# Editing a nanobody against a mycobacterial tryptophanase

The target is tryptophanase from Mycobacterium gordonae, possibly just one domain of it, and the binder is a 115-residue nanobody. All structures and binding effects described here come from computation, with no experiment behind them.

Target sequence: MRGTQGGRVVDADARVAWLLADTAGPDLIGAERSRVFIDLGAGDNHLAVHRILTIVGDHRIALPAALLDTLHSWLDHYLGSPEEPRLRALLAAIPCA

Starting design: EVQLVESGGGLVQAGESLRLSCAASGSISSNYLLGWYRQPPGKQREGVAAIIGQVDTFYAESVKGRFAISKANAKNTVYLQMNSLRPEDTAVYYCKVRQIKSTYWGQGTQVTVSS

Predicted complex (target, then binder):
Amino acid sequence: MRGTQGGRVVDADARVAWLLADTAGPDLIGAERSRVFIDLGAGDNHLAVHRILTIVGDHRIALPAALLDTLHSWLDHYLGSPEEPRLRALLAAIPCA
Amino acid sequence: EVQLVESGGGLVQAGESLRLSCAASGSISSNYLLGWYRQPPGKQREGVAAIIGQVDTFYAESVKGRFAISKANAKNTVYLQMNSLRPEDTAVYYCKVRQIKSTYWGQGTQVTVSS
Repeated sequence: MRGTQGGRVVDADARVAWLLADTAGPDLIGAERSRVFIDLGAGDNHLAVHRILTIVGDHRIALPAALLDTLHSWLDHYLGSPEEPRLRALLAAIPCA
Repeated sequence: EVQLVESGGGLVQAGESLRLSCAASGSISSNYLLGWYRQPPGKQREGVAAIIGQVDTFYAESVKGRFAISKANAKNTVYLQMNSLRPEDTAVYYCKVRQIKSTYWGQGTQVTVSS
């Protein structure tokens, strides 16, 4: 059965992308900030999340504990995918605010 | 649903300006992320510019300083002012509106810049 509970996964992807962009966006600068919001506008939720987490980790921008918990729960939907372990490692490197 | 219609494309000489418009038939709230994307001939689609809220604008490095995105909320319209056009700006330009869960694309408008 596809679509509607897949819509629940899509809702989670979209929520996480928006929440992450809203939370981290003020701390992003220059070309990196622009790439994030342009990608988000394209509707590429996974690309936007991956890019934000990479930038945040590289710059050691702290994220709230509640957001980190949300991101870990979001990744649980992707257990078994080749991307999940990489994103999980990125999350582990992000400081808690 | 939101329908988007792009207009304002055409053939111009290098160094000239064009203004693209993207009219929405449905309501566009102030919290939508609106953007312009382009597909050059034989290349992948790439992001050009985006706007959220009233003043948060974003630009690809290749167009920064030359292009300006703006919107007129009363007209449900987003604009792309393209100045100092170059042949590499040749592409089909698409407007896009992003809500939290959904994304809407226009049909595209051709911009050709000759040397």

Residues are numbered sequentially along each chain, without an antibody numbering scheme. The nanobody sits on a largely helical patch. Its Leu33 (CDR1), Ile52 (CDR2), Arg98 and Ile100 (both CDR3) gather around the target's Trp18, while its Phe58 (CDR2) lies along target residues Arg33, Ser34, Phe37 and Ile38. Binder residues Tyr37, Lys96 and Arg98 hydrogen-bond to the target's backbone between Ile38 and Ala42.

Every edit is in the binder. Each mutant is compared with the reference, the best design so far, which begins as the starting design.

1. L33V shortens a leucine that packs against the target's Trp18, Leu40 and Gly41. Predicted binding is much weaker, and the mutant has no reliable docked position. Valine is still hydrophobic, but it may be too short to fill this space.

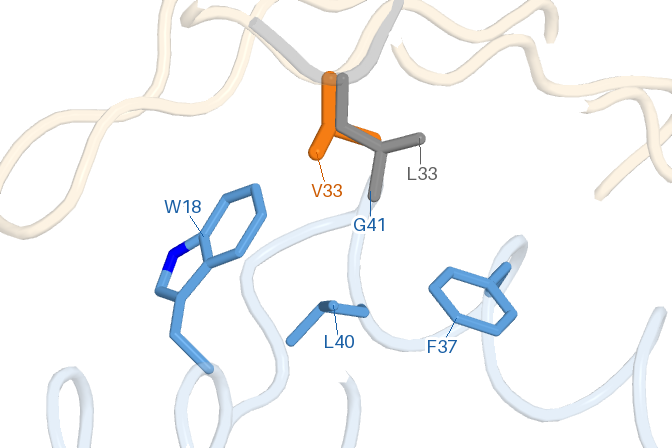
L33V with target residues Trp18, Phe37, Leu40 and Gly41; in all close-ups the old side chain is gray, the new one orange and the target blue. In every panel, a dashed line is a polar contact in that particular model; the text follows the consensus of the predictions, so the two can differ.

2. D56Y replaces a CDR2 aspartate that only grazes the target's Arg33. The edit is predicted to weaken binding sharply, leaving the complex uncertain. So light a contact hardly explains this, though a negative charge near the arginine could matter even at a distance.

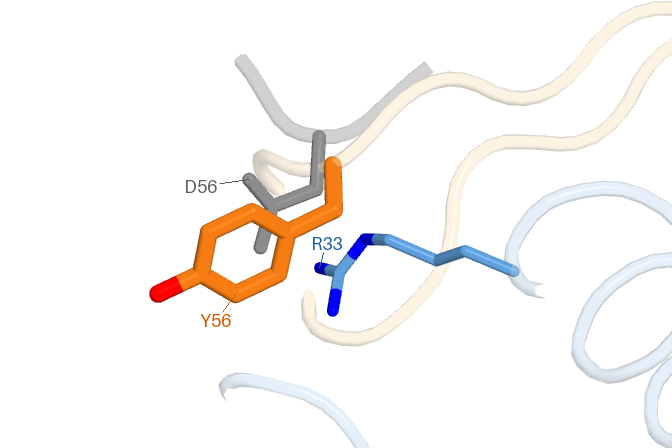
D56Y beside the target's Arg33.

3. R98Y exchanges an arginine that packs on the target's Trp18, Leu40 and Gly41 and hydrogen-bonds to Asn45 and the Leu40 backbone. Predicted binding is far weaker. No dependable model emerges, perhaps because a rigid ring fits poorly where a flexible polar chain has been lying.

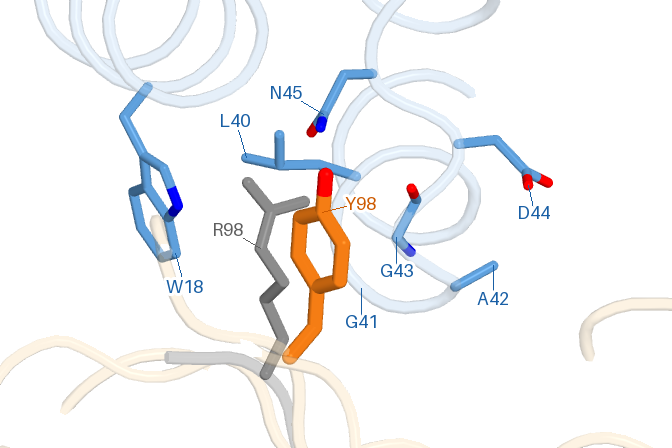
R98Y with the target's Trp18 and the stretch from Leu40 to Asn45.

4. A50R puts a long, charged side chain in place of a CDR2 alanine resting on the target's Ile38. This is predicted to weaken binding greatly, and the nanobody's placement becomes doubtful. There is probably little room here, and burying a charge against isoleucine is costly.

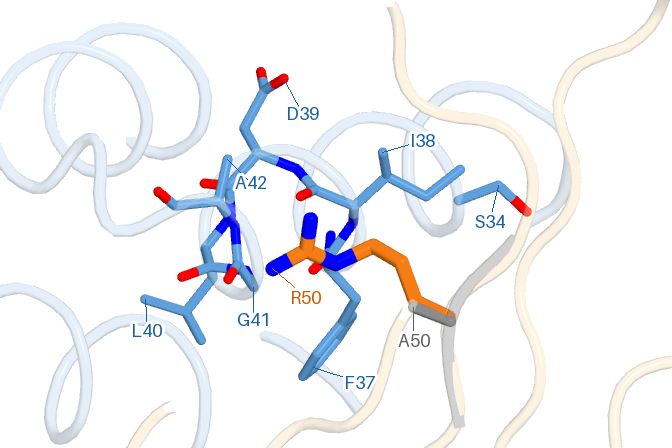
A50R with the target's Ser34 and the stretch from Phe37 to Ala42.

5. K96H alters a CDR3 lysine that packs on the target's Ala42 and hydrogen-bonds to its backbone. Predicted binding is weaker, with no trustworthy arrangement of the two proteins. The shorter, stiffer histidine may be unable to reach the backbone oxygen.

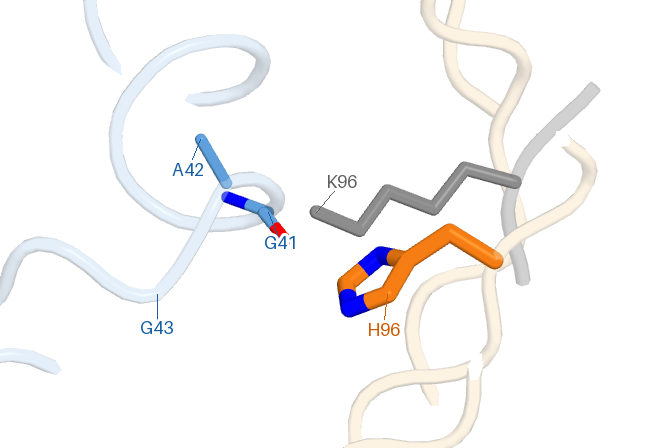
K96H near the target's Gly41, Ala42 and Gly43.

6. F58I removes the ring that spans the target's Arg33, Ser34, Phe37 and Ile38. For this mutant, predicted binding is much weaker and the docking is unresolved. A branched aliphatic chain likely cannot cover the helix as a flat aromatic face does.

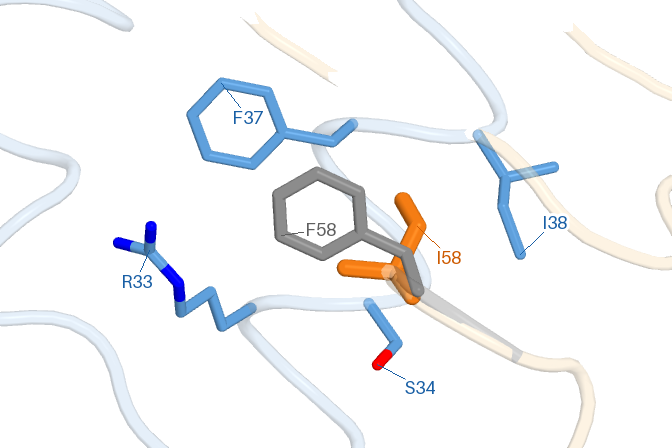
F58I with target residues Arg33, Ser34, Phe37 and Ile38.

7. A50Y returns to the alanine against the target's Ile38, this time with an aromatic replacement. Again predicted binding is far weaker, without a convincing complex. Since both a charged and a neutral large residue fare badly, crowding is the simplest explanation.

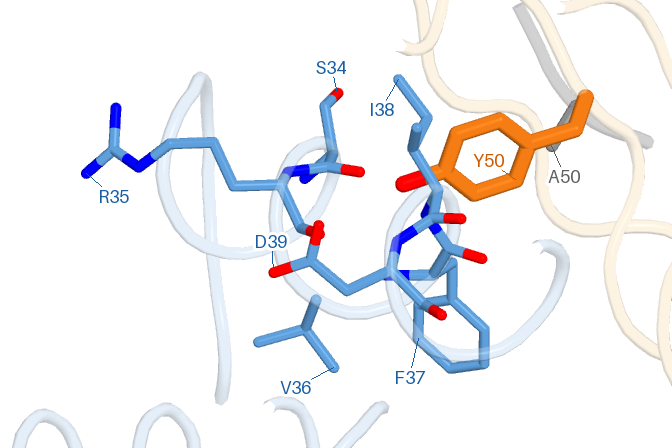
A50Y with the target's Ser34 through Asp39, including Ile38.

8. D56G strips the side chain from the aspartate near the target's Arg33. It is predicted to weaken binding severely, and the mutant cannot be placed with confidence. Tyrosine and glycine differ greatly in size but both remove the charge, which suggests that the carboxylate matters. An effect on loop shape is also possible.

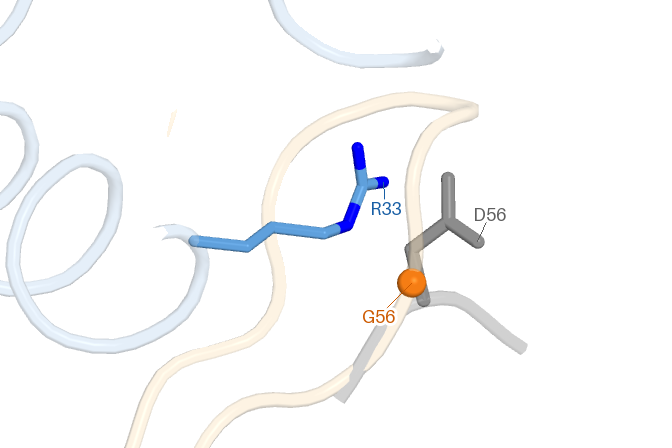
D56G beside the target's Arg33.

9. I52L moves the branch point of a side chain that packs on the target's Trp18. Predicted binding is stronger, and this mutant becomes the reference. Leu52 packs on the target's Phe37 instead, which the binder's Leu33 now touches too. Leucine's shape seems to suit this hydrophobic surface better.

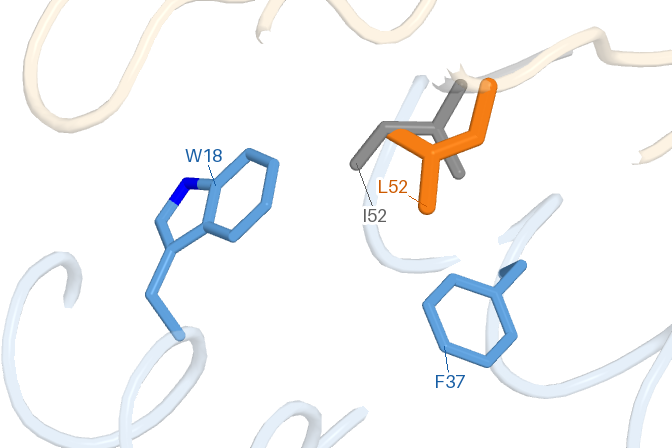
I52L with the target's Trp18 and Phe37.

10. L33F, Y59L and Q99D come together. In the reference, Leu33 packs on the target's Trp18, Phe37, Leu40 and Gly41, Tyr59 brushes the target's Ser34 and Ile38, and the Gln99 backbone hydrogen-bonds to the target's Trp18. The set is predicted to weaken binding and is dropped. Phe33 and Leu59 keep their predecessors' partners, and the binder's Ile100 gains contact with the target's Arg15, but Asp99 only skims Trp18. The lost hydrogen bond may contribute, although no edit is tested alone.

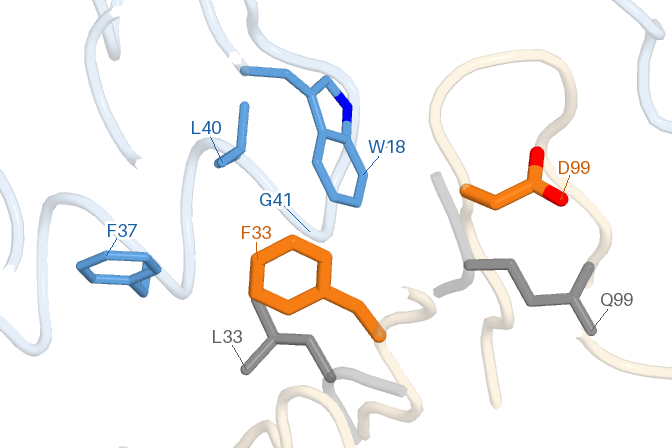
L33F and Q99D with target residues Trp18, Phe37, Leu40 and Gly41.

11. K101Y changes a CDR3 lysine that, in the reference, makes only faint contact with the target's Asp11 and Ala14. The edit is predicted to strengthen binding, so it joins I52L in the reference. Tyr101 packs on the target's Asp11 and Arg15. A broad ring probably gains more from lying on this helix than the mobile lysine does from its charge.

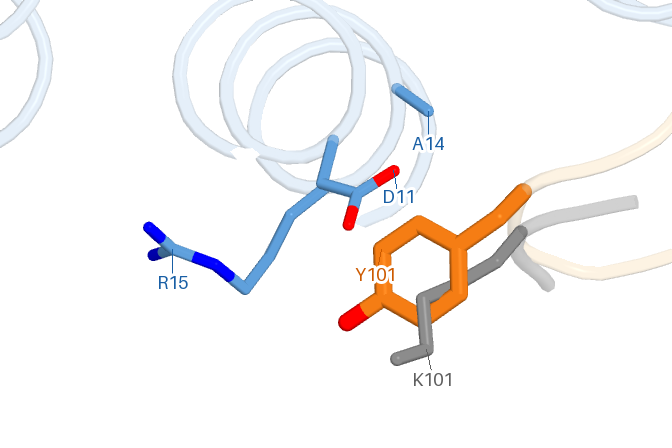
K101Y with the target's Asp11, Ala14 and Arg15.

12. L33I, F58L and R98Q alter three well-connected residues. Leu33 sits among the target's Trp18, Phe37, Leu40 and Gly41, and Phe58 covers the target helix between Arg33 and Ile38. Arg98 retains its starting contacts and also touches the target's Gly43. Predicted binding is much weaker, and no clear docking results. Losing the ring at position 58 would echo F58I, but the three effects cannot be separated.

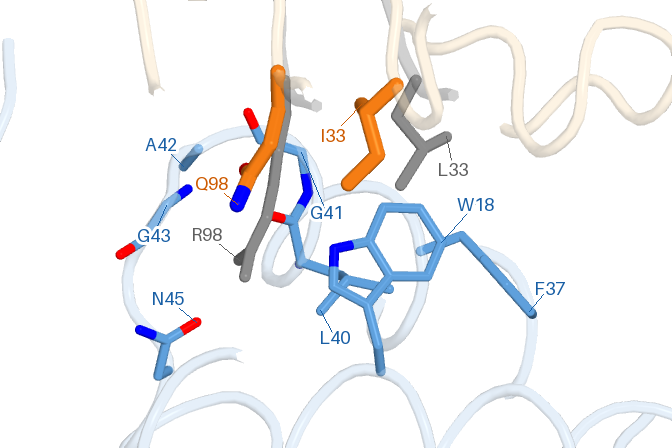
R98Q and L33I with target residues including Trp18, Phe37, Leu40, Gly41 and Asn45.

13. R98Q alone shortens and neutralizes the arginine that hydrogen-bonds to the target's Asn45 and Leu40 backbone. It is predicted to weaken binding greatly, leaving the interface poorly defined. With its neighbors unchanged, glutamine apparently cannot make up for the arginine's contacts.

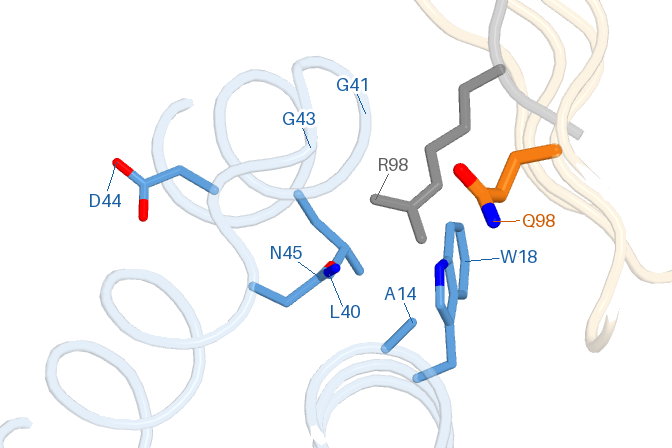
R98Q with target residues including Trp18, Leu40, Gly41, Gly43 and Asn45.

14. L52I, I100K and Y101K undo both retained edits and add a lysine. In the reference, Leu52 packs on the target's Phe37, the Ile100 backbone hydrogen-bonds to the target's Trp18, and Tyr101 lies on the target's Asp11 and Arg15. Predicted binding is far weaker, with no credible complex. This mutant is simply the starting design plus I100K, so the loss of a defined position suggests that lysine is ill suited to this spot beside Trp18.

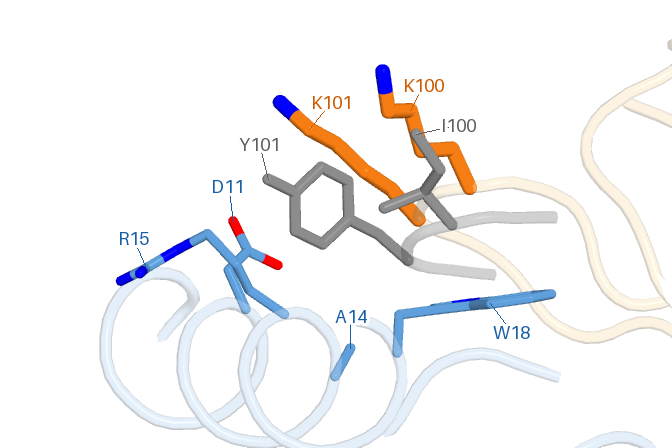
Y101K and I100K with the target's Asp11, Ala14, Arg15 and Trp18.

15. Y32S, L33T and K96T introduce small polar side chains. In the reference, Tyr32 and Leu33 both pack on the target's Trp18, and Lys96 hydrogen-bonds to the target's Ala42 backbone. Together they are predicted to weaken binding sharply, and the docking is again uncertain. Reduced hydrophobic cover and shorter reach are both plausible causes, with no single edit isolated.

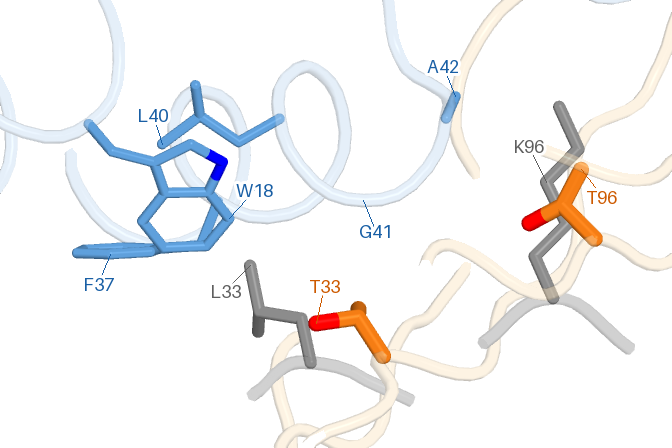
L33T and K96T with target residues Trp18, Phe37, Leu40, Gly41 and Ala42.

16. L33I, R98Q and T103G combine two edits seen before with one in CDR3 that removes a side chain. Leu33 and Arg98 share the target's Trp18, Leu40 and Gly41, while Arg98 and Thr103 both touch the target's Gly43. Predicted binding is stronger, making this mutant the reference. Ile33 holds Trp18, Leu40 and Gly41, Gln98 packs on Gly41 and Gly43, and Gly103 has no lasting contact. The binder's Tyr37 gains a hydrogen bond to the target's Gly41 backbone, and its Ile100 trades a backbone hydrogen bond for packing on the target's Ala14 and Trp18. Because R98Q alone is predicted to weaken binding, the gain depends on its partners. Gly103 may let CDR3 settle differently, but that is an inference.

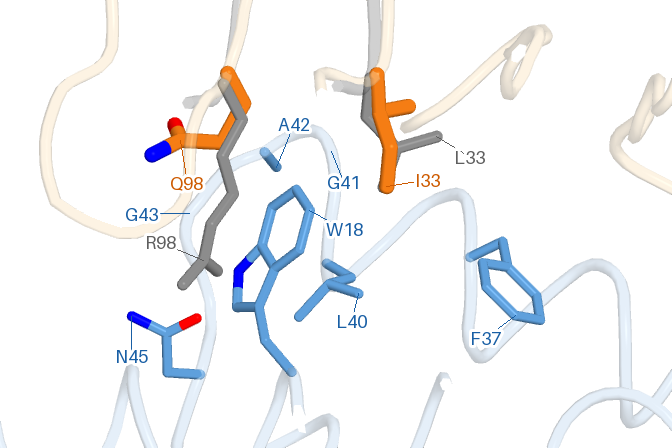
R98Q and L33I with target residues including Trp18, Leu40, Gly41, Gly43 and Asn45.

The best design overall is this last mutant, carrying L33I, I52L, R98Q, K101Y and T103G. Its predicted binding is much stronger than the starting design's, and its interface is modelled with confidence.

Final design: EVQLVESGGGLVQAGESLRLSCAASGSISSNYILGWYRQPPGKQREGVAAILGQVDTFYAESVKGRFAISKANAKNTVYLQMNSLRPEDTAVYYCKVQQIYSGYWGQGTQVTVSS

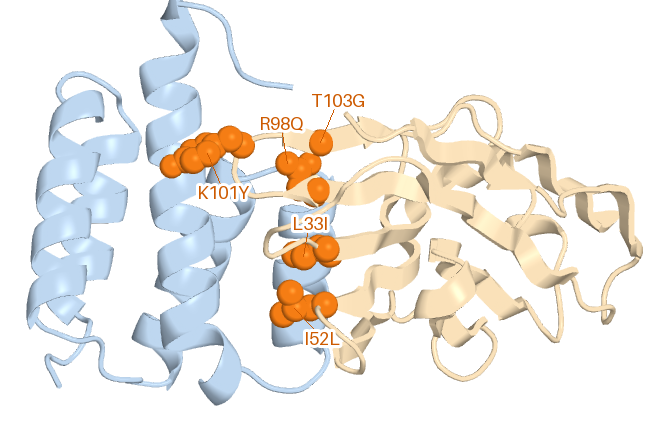
The whole final complex, with the target pale blue, the binder pale orange and the side chains that differ from the start as orange spheres.

For this target, the predictions favor hydrophobic cover over its Trp18 and Phe37, supplied by leucine or isoleucine at binder position 33, leucine at 52 and isoleucine at 100. Along the target helix from Arg33 to Ile38, they favor a small residue at binder position 50, an aromatic ring at 58 and aspartate at 56, which forms a salt bridge with that arginine in the final model. The target's backbone around Gly41 and Ala42 is met by hydrogen bonds from the binder's Tyr37 (never varied) and Lys96. Tyrosine at binder position 101 suits the surface near the target's Asp11.

They disfavor bulk at binder position 50, a shorter side chain at 33 or 96, loss of the charge at 56 or the ring at 58, and probably lysine at 100. Position 98 depends on its surroundings: the predictions favor arginine over tyrosine or glutamine as single edits, and favor glutamine only in the company of Ile33 and Gly103.